The surface this binder is meant to cover is a largely helical patch of FlgB, a rod protein of the flagellar basal body, here from Actinomycetota. The patch mixes leucines, methionines and phenylalanines with polar and charged side chains. The binder is a 67-residue miniprotein with three helices.

Target sequence: MNAIGDTTMRGLEYALDGMKARMDVHANNLTNANTPGFRSARVDFESNLKQALASRDKDLDRTPGPQVKNAMGLADAQGNTVSLETEMTELMKANLMQRTLVNAYNFKVGVLRAAITGR

Starting binder sequence: DDDDDDDDEDLEEYIELAKKLIKAAKAGDNDLIDYFARRMYEVSKNLSDDQFLEALIYFMEIIDSAD

All structures and effects described here come from computation, and none is measured by experiment. Every substitution is made in the binder, and each mutant is compared with the parent sequence, meaning the best design up to that point. The first parent is the starting binder, for which the model finds no reliable placement on FlgB.

## Positions 53 and 61

I hope you don't mind my asking, but do lysine in place of Leu53 and methionine in place of Glu61 reduce the binder's predicted hold on the target? No, the computed hold is about the same. The third helix gains a positive charge and loses a negative one, but neither design docks convincingly, so there are no dependable contacts to compare. The parent stays.

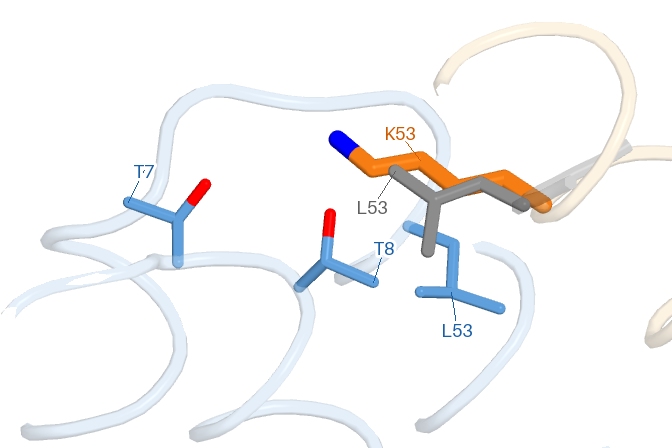
Lysine in place of binder Leu53 is shown with target Thr7, Thr8 and Leu53, with the old side chain gray, the new one orange and the target's residues blue. Each close-up shows one of several predicted models, with close polar atoms joined by dashes; the text goes by what most predictions agree on, which may be fewer bonds.

## Position 34

Does serine in place of Asp34 undermine the parent's predicted binding? Yes, it does, and the substitution is dropped. Serine shortens this second-helix side chain and removes its negative charge. That charge may matter, but with both placements uncertain, no particular contact can be blamed.

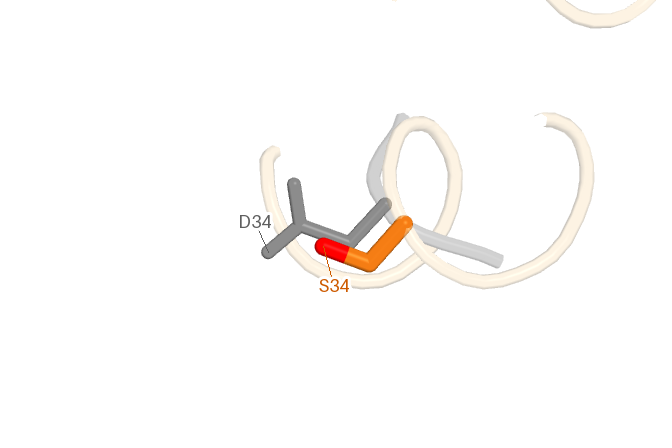
Serine in place of Asp34 is shown with the old binder laid onto the new pose and no target residue close enough to draw.

## Position 56

True or false: isoleucine in place of Leu56 would cost the binder some of its predicted binding. False; the prediction is about level. The swap keeps a hydrophobic side chain of equal size in the third helix and moves its branch nearer the backbone. No clear binding mode emerges, and leucine stays.

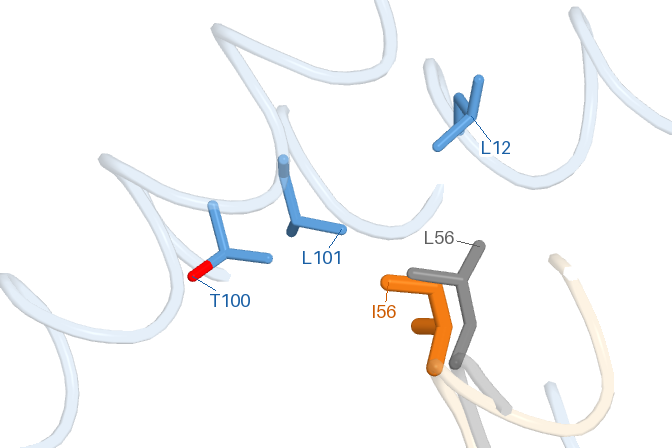
Isoleucine in place of Leu56 is shown with target Leu12, Thr100 and Leu101.

## Position 59

Might the mutant with methionine in place of Phe59 be expected to bind more poorly? No; predicted binding is similar. A flexible, greasy chain replaces a rigid ring in the third helix, but the binder's location remains unresolved with either. Phenylalanine is retained.

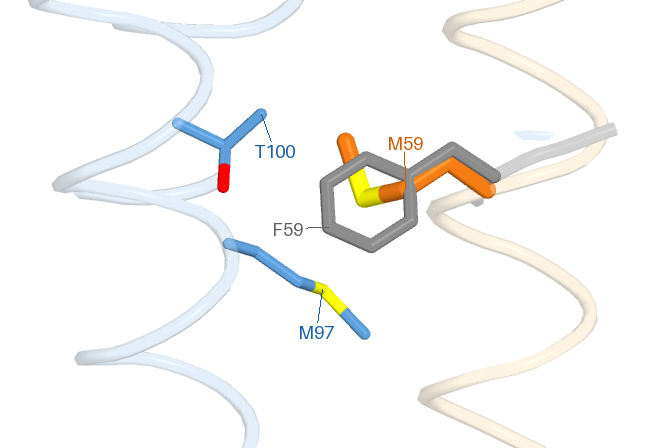
Methionine in place of Phe59 is shown with target Met97 and Thr100.

## Positions 57 and 61

Do leucine in place of Ile57 and asparagine in place of Glu61 compromise predicted binding relative to the parent? No, the mutant roughly matches it. One substitution reshapes a hydrophobic side chain in the third helix, and the other removes a charge one turn along. The pair yields no trustworthy contacts and is not carried forward.

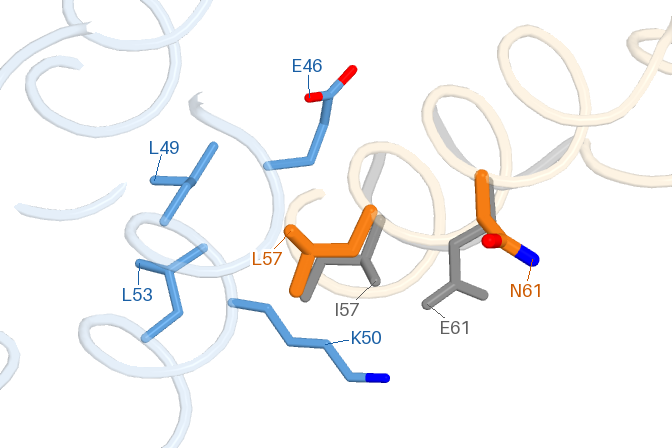
Leucine in place of Ile57 and asparagine in place of Glu61 are shown with target Glu46, Leu49, Lys50 and Leu53.

## Position 66

How does leucine in place of Ala66 change predicted affinity for the target? It probably leaves it unchanged. The larger side chain offers more hydrophobic surface in the binder's C-terminal tail, yet the model still cannot settle on a complex. Alanine remains.

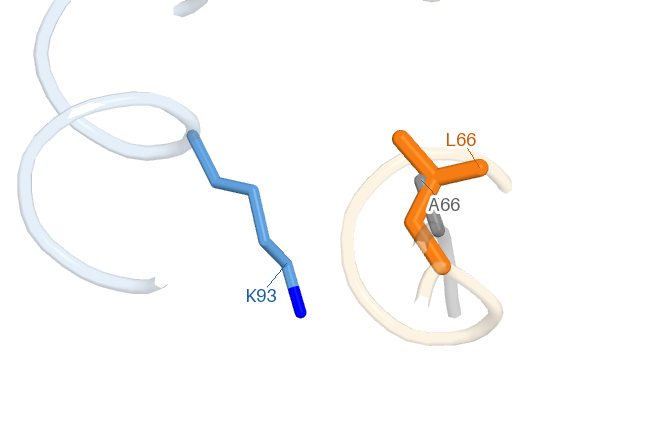
Leucine in place of Ala66 is shown with target Lys93.

## Position 30

If I may ask, does glutamate in place of Asn30 loosen the modelled hold on the target? No, the predicted hold is essentially unaffected. The second helix gains a negative charge in an already acidic binder, with no dependable partner for it on FlgB. The parent is kept.

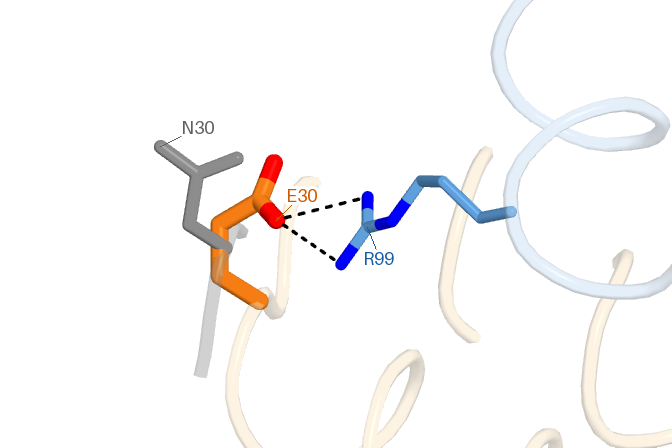
Glutamate in place of Asn30 is shown with target Arg99.

## Position 63

Does valine in place of Ile63 undermine the parent's computed binding? No, it keeps pace in the prediction. Valine is one carbon smaller and, like isoleucine, branches next to the backbone. This trim late in the third helix leaves the docking uncertain and is not adopted.

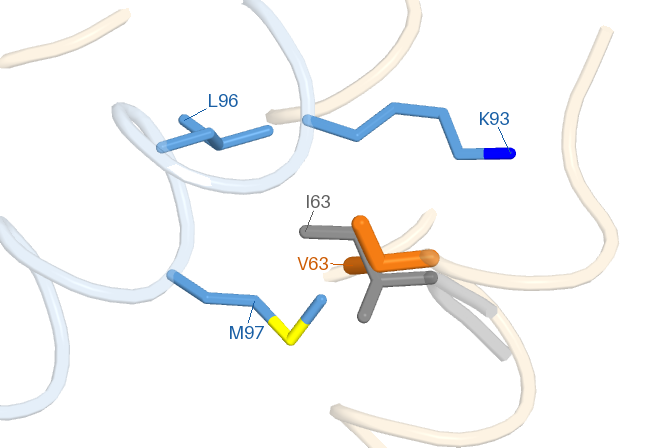
Valine in place of Ile63 is shown with target Lys93, Leu96 and Met97.

## Positions 21 and 41

True or false: valine in place of Leu21 and valine in place of Tyr41 would cost some predicted binding. False; it stays much the same. The first and second helices each lose bulk, but without a credible complex, this says little about what either position needs. Neither valine is kept.

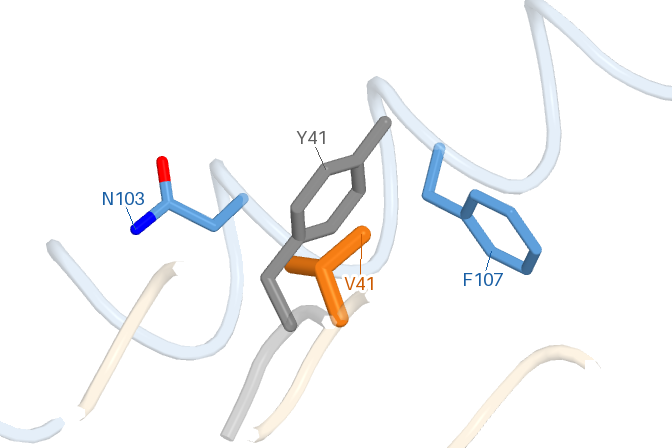
Valine in place of Tyr41 is shown with target Asn103 and Phe107.

## Position 45

Might the mutant with glutamine in place of Lys45 be expected to bind more poorly? No; it is predicted to bind similarly. Glutamine keeps a long polar side chain in the second helix while giving up the positive charge. The placement remains ambiguous, and lysine stays.

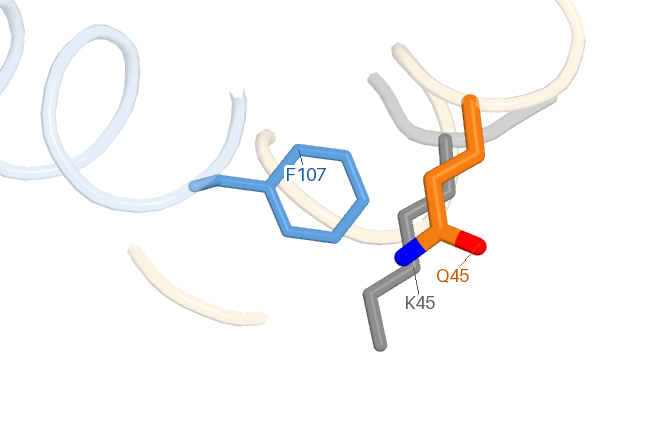
Glutamine in place of Lys45 is shown with target Phe107.

## Position 34 again

Does tyrosine in place of Asp34 compromise predicted binding? Yes, it does, so aspartate stays. Small serine and bulky tyrosine both fare worse here, which suggests that excess bulk alone is not the problem. Both lack aspartate's charge and shape, though there are no reliable contacts to confirm either explanation.

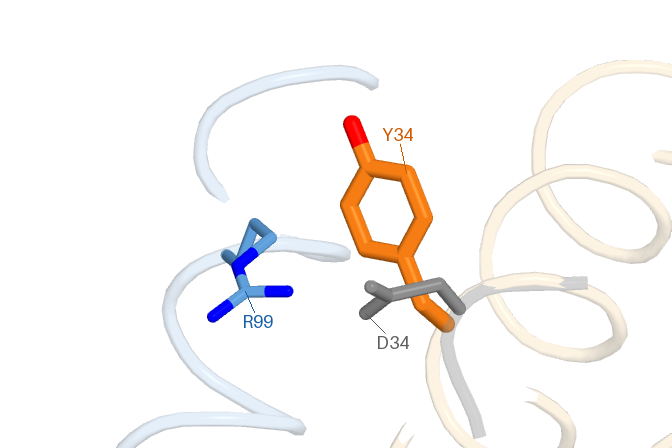
Tyrosine in place of Asp34 is shown with target Arg99, with the old binder laid onto the new pose.

## Position 67

How does isoleucine in place of Asp67 change the expected affinity? It probably makes little difference. The last residue turns from acidic to hydrophobic, but chain ends are often mobile, and the binder still has no well-defined site. The parent carries on.

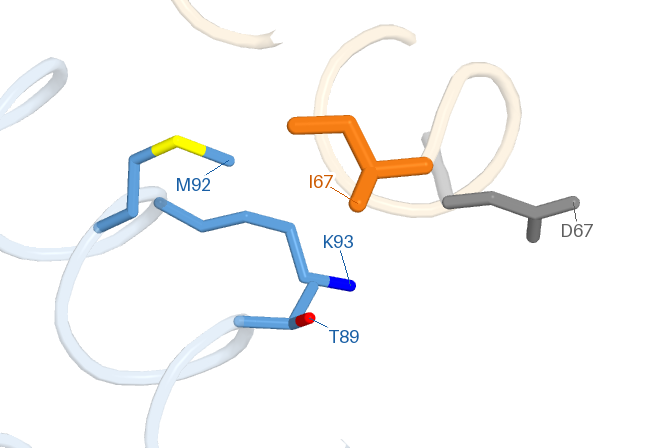
Isoleucine in place of Asp67 is shown with target Thr89, Met92 and Lys93.

## Position 45 again

Forgive my asking, but does arginine in place of Lys45 reduce the predicted hold? No, the modelled hold hardly moves. Arginine keeps the positive charge and spreads it over a broad, flat group. Like glutamine, it leaves the complex unresolved and is set aside.

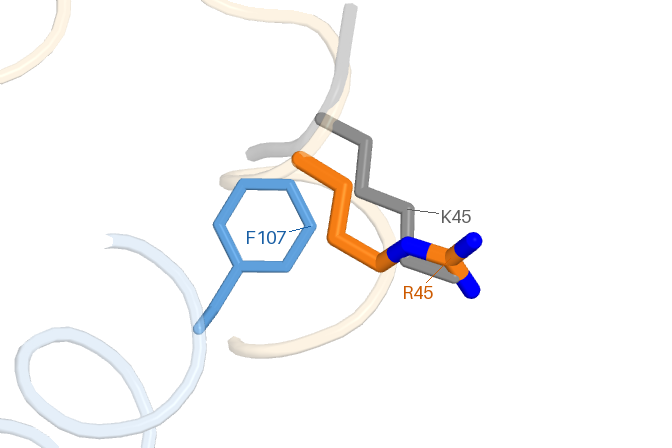
Arginine in place of Lys45 is shown with target Phe107.

## Position 37

Does histidine in place of Ala37 undermine the parent's predicted binding? No, it improves on it, and this mutant becomes the parent. The binder now has a well-defined position on FlgB. From the second helix, His37 rests against target Leu96, Arg99 and Thr100, and forms hydrogen bonds with Thr100 and the backbone of Leu96.

Alanine's methyl group has little reach and cannot form hydrogen bonds. Histidine offers both a flat ring for packing and polar nitrogens, which plausibly anchor the binder where the target's hydrophobic and polar groups meet.

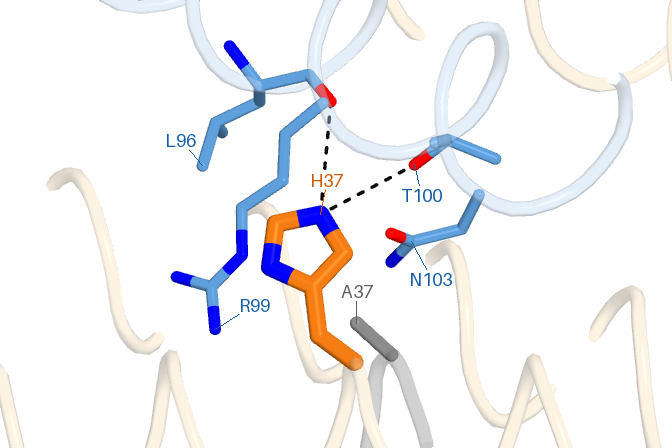
Histidine in place of Ala37 is shown with target Leu96, Arg99, Thr100 and Asn103.

## Position 41

True or false: leucine in place of Tyr41 would cost the binder some of its predicted binding. False; the model shows a gain, and leucine joins His37 in the parent. One helical turn beyond that histidine, tyrosine lies against target Asn103 and Phe107, whereas leucine touches only Asn103.

Losing a contact does not explain an improvement. Leucine may simply let the second helix sit more comfortably. The earlier valine is a poor comparison, since it comes with another substitution in a binder that is not reliably docked.

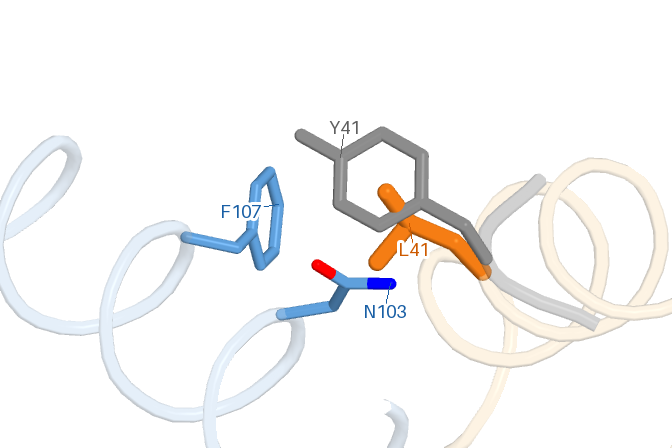
Leucine in place of Tyr41 is shown with target Asn103 and Phe107.

## Positions 57 and 63

Might the mutant with leucine in place of Ile57 and leucine in place of Ile63 be expected to bind more poorly? No; it is predicted to bind far better, and both substitutions enter the parent. Binder Ile57 touches only target Lys50, while Leu57 also reaches target Leu49 and Leu53. At position 63, leucine keeps the backbone hydrogen bond to target Lys93 and the packing against Lys93 and Met97, but loses touch with Leu96.

Leucine branches farther from the backbone and generally suits helices better than isoleucine, so the third helix may fit the hydrophobic surface more snugly. Neither substitution can take the credit alone. Leu57 also appears earlier, with Asn61 and no gain, but in a parent lacking a settled placement.

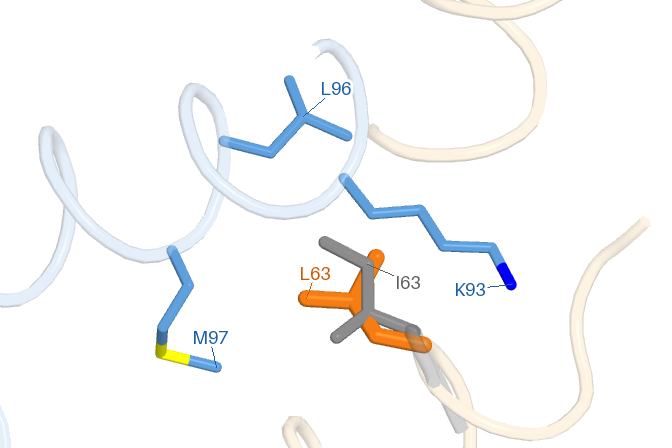
Leucine in place of Ile63 is shown with target Lys93, Leu96 and Met97.

## Position 53

Does methionine in place of Leu53 compromise predicted binding relative to the parent? No, it about matches it, and leucine stays. Both side chains pack from the third helix against target Thr8 and the target's own Leu53. The longer methionine also reaches target Gly11, but binder Leu57 loses its contact with target Leu53, so gain and loss may cancel.

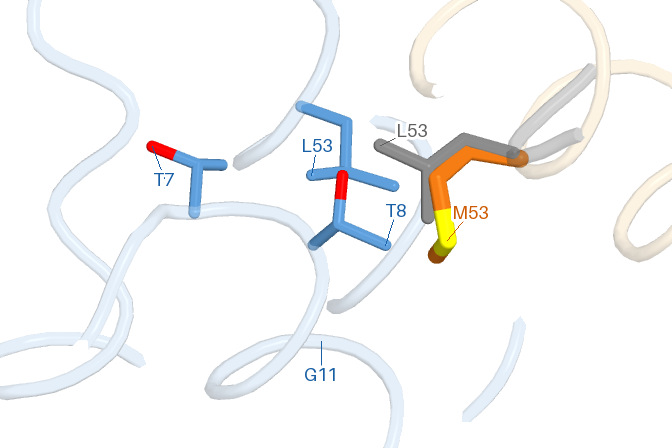
Methionine in place of binder Leu53 is shown with target Thr7, Thr8, Gly11 and Leu53.

## Position 34 once more

How does asparagine in place of Asp34 change predicted affinity? It probably leaves it unchanged, and aspartate is kept. Aspartate forms a salt bridge with target Arg99, and the similarly shaped but neutral asparagine forms a hydrogen bond with it instead. A polar group at the right distance may therefore matter more than charge. That would also fit the poorer results with serine and tyrosine, although those come from an earlier parent.

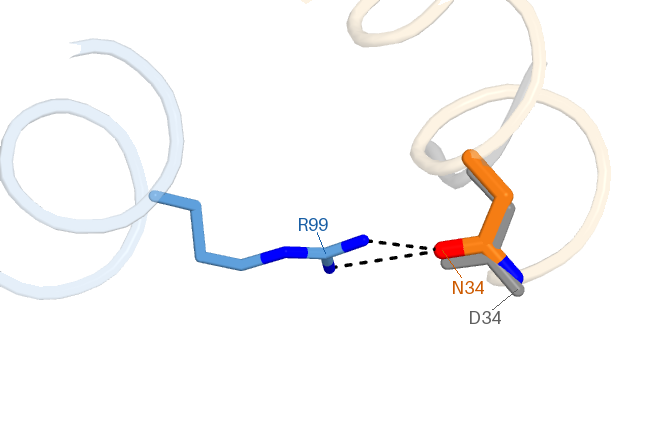
Asparagine in place of Asp34 is shown with target Arg99.

## What the predictions favor

The best design overall carries His37, Leu41, Leu57 and Leu63. It has a confidently modelled interface and is predicted to bind far better than the starting binder.

Final binder sequence: DDDDDDDDEDLEEYIELAKKLIKAAKAGDNDLIDYFHRRMLEVSKNLSDDQFLEALLYFMEILDSAD

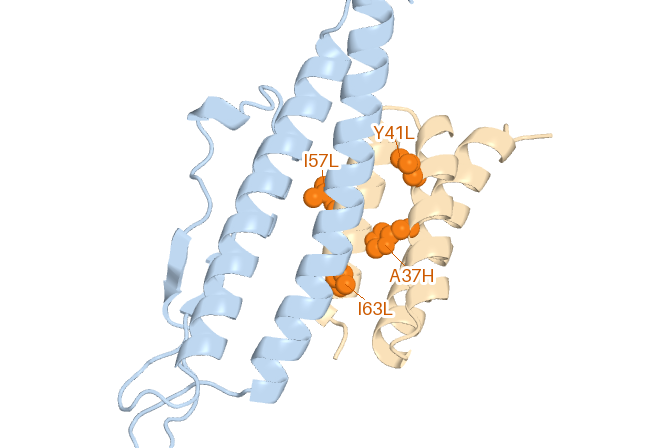
The whole final complex is shown with the target pale blue, the binder pale orange and the side chains that differ from the start as orange spheres.

On the binder's second helix, the predictions favor histidine at 37, where it both packs and hydrogen bonds around target Leu96 and Thr100. They favor leucine over tyrosine at 41, beside target Asn103, and accept aspartate or asparagine at 34, facing target Arg99.

On the third helix, they favor leucines at 57 and 63 as a pair, the first against target Leu49, Lys50 and Leu53, the second against target Lys93 and Met97. Position 53 accepts leucine or methionine. Binder Phe52, Leu56, Phe59 and Met60 extend the hydrophobic face across target residues including Leu12, Met97 and Leu101, while binder Leu21 and Ala25 cover target Leu96 from the first helix. Binder Asp49 and Glu61 add salt bridges to target Lys108 and Lys50, respectively. These supporting contacts appear in the final model, but their individual worth is not established.

The predictions argue against serine or tyrosine at 34, and against returning to alanine at 37 or to isoleucines at both 57 and 63. A neutral result in an undocked binder does not show that a position is free to vary. Overall, the models favor a well-fitted hydrophobic helical face, with polar side chains placed to meet the target's threonines, lysines and Arg99.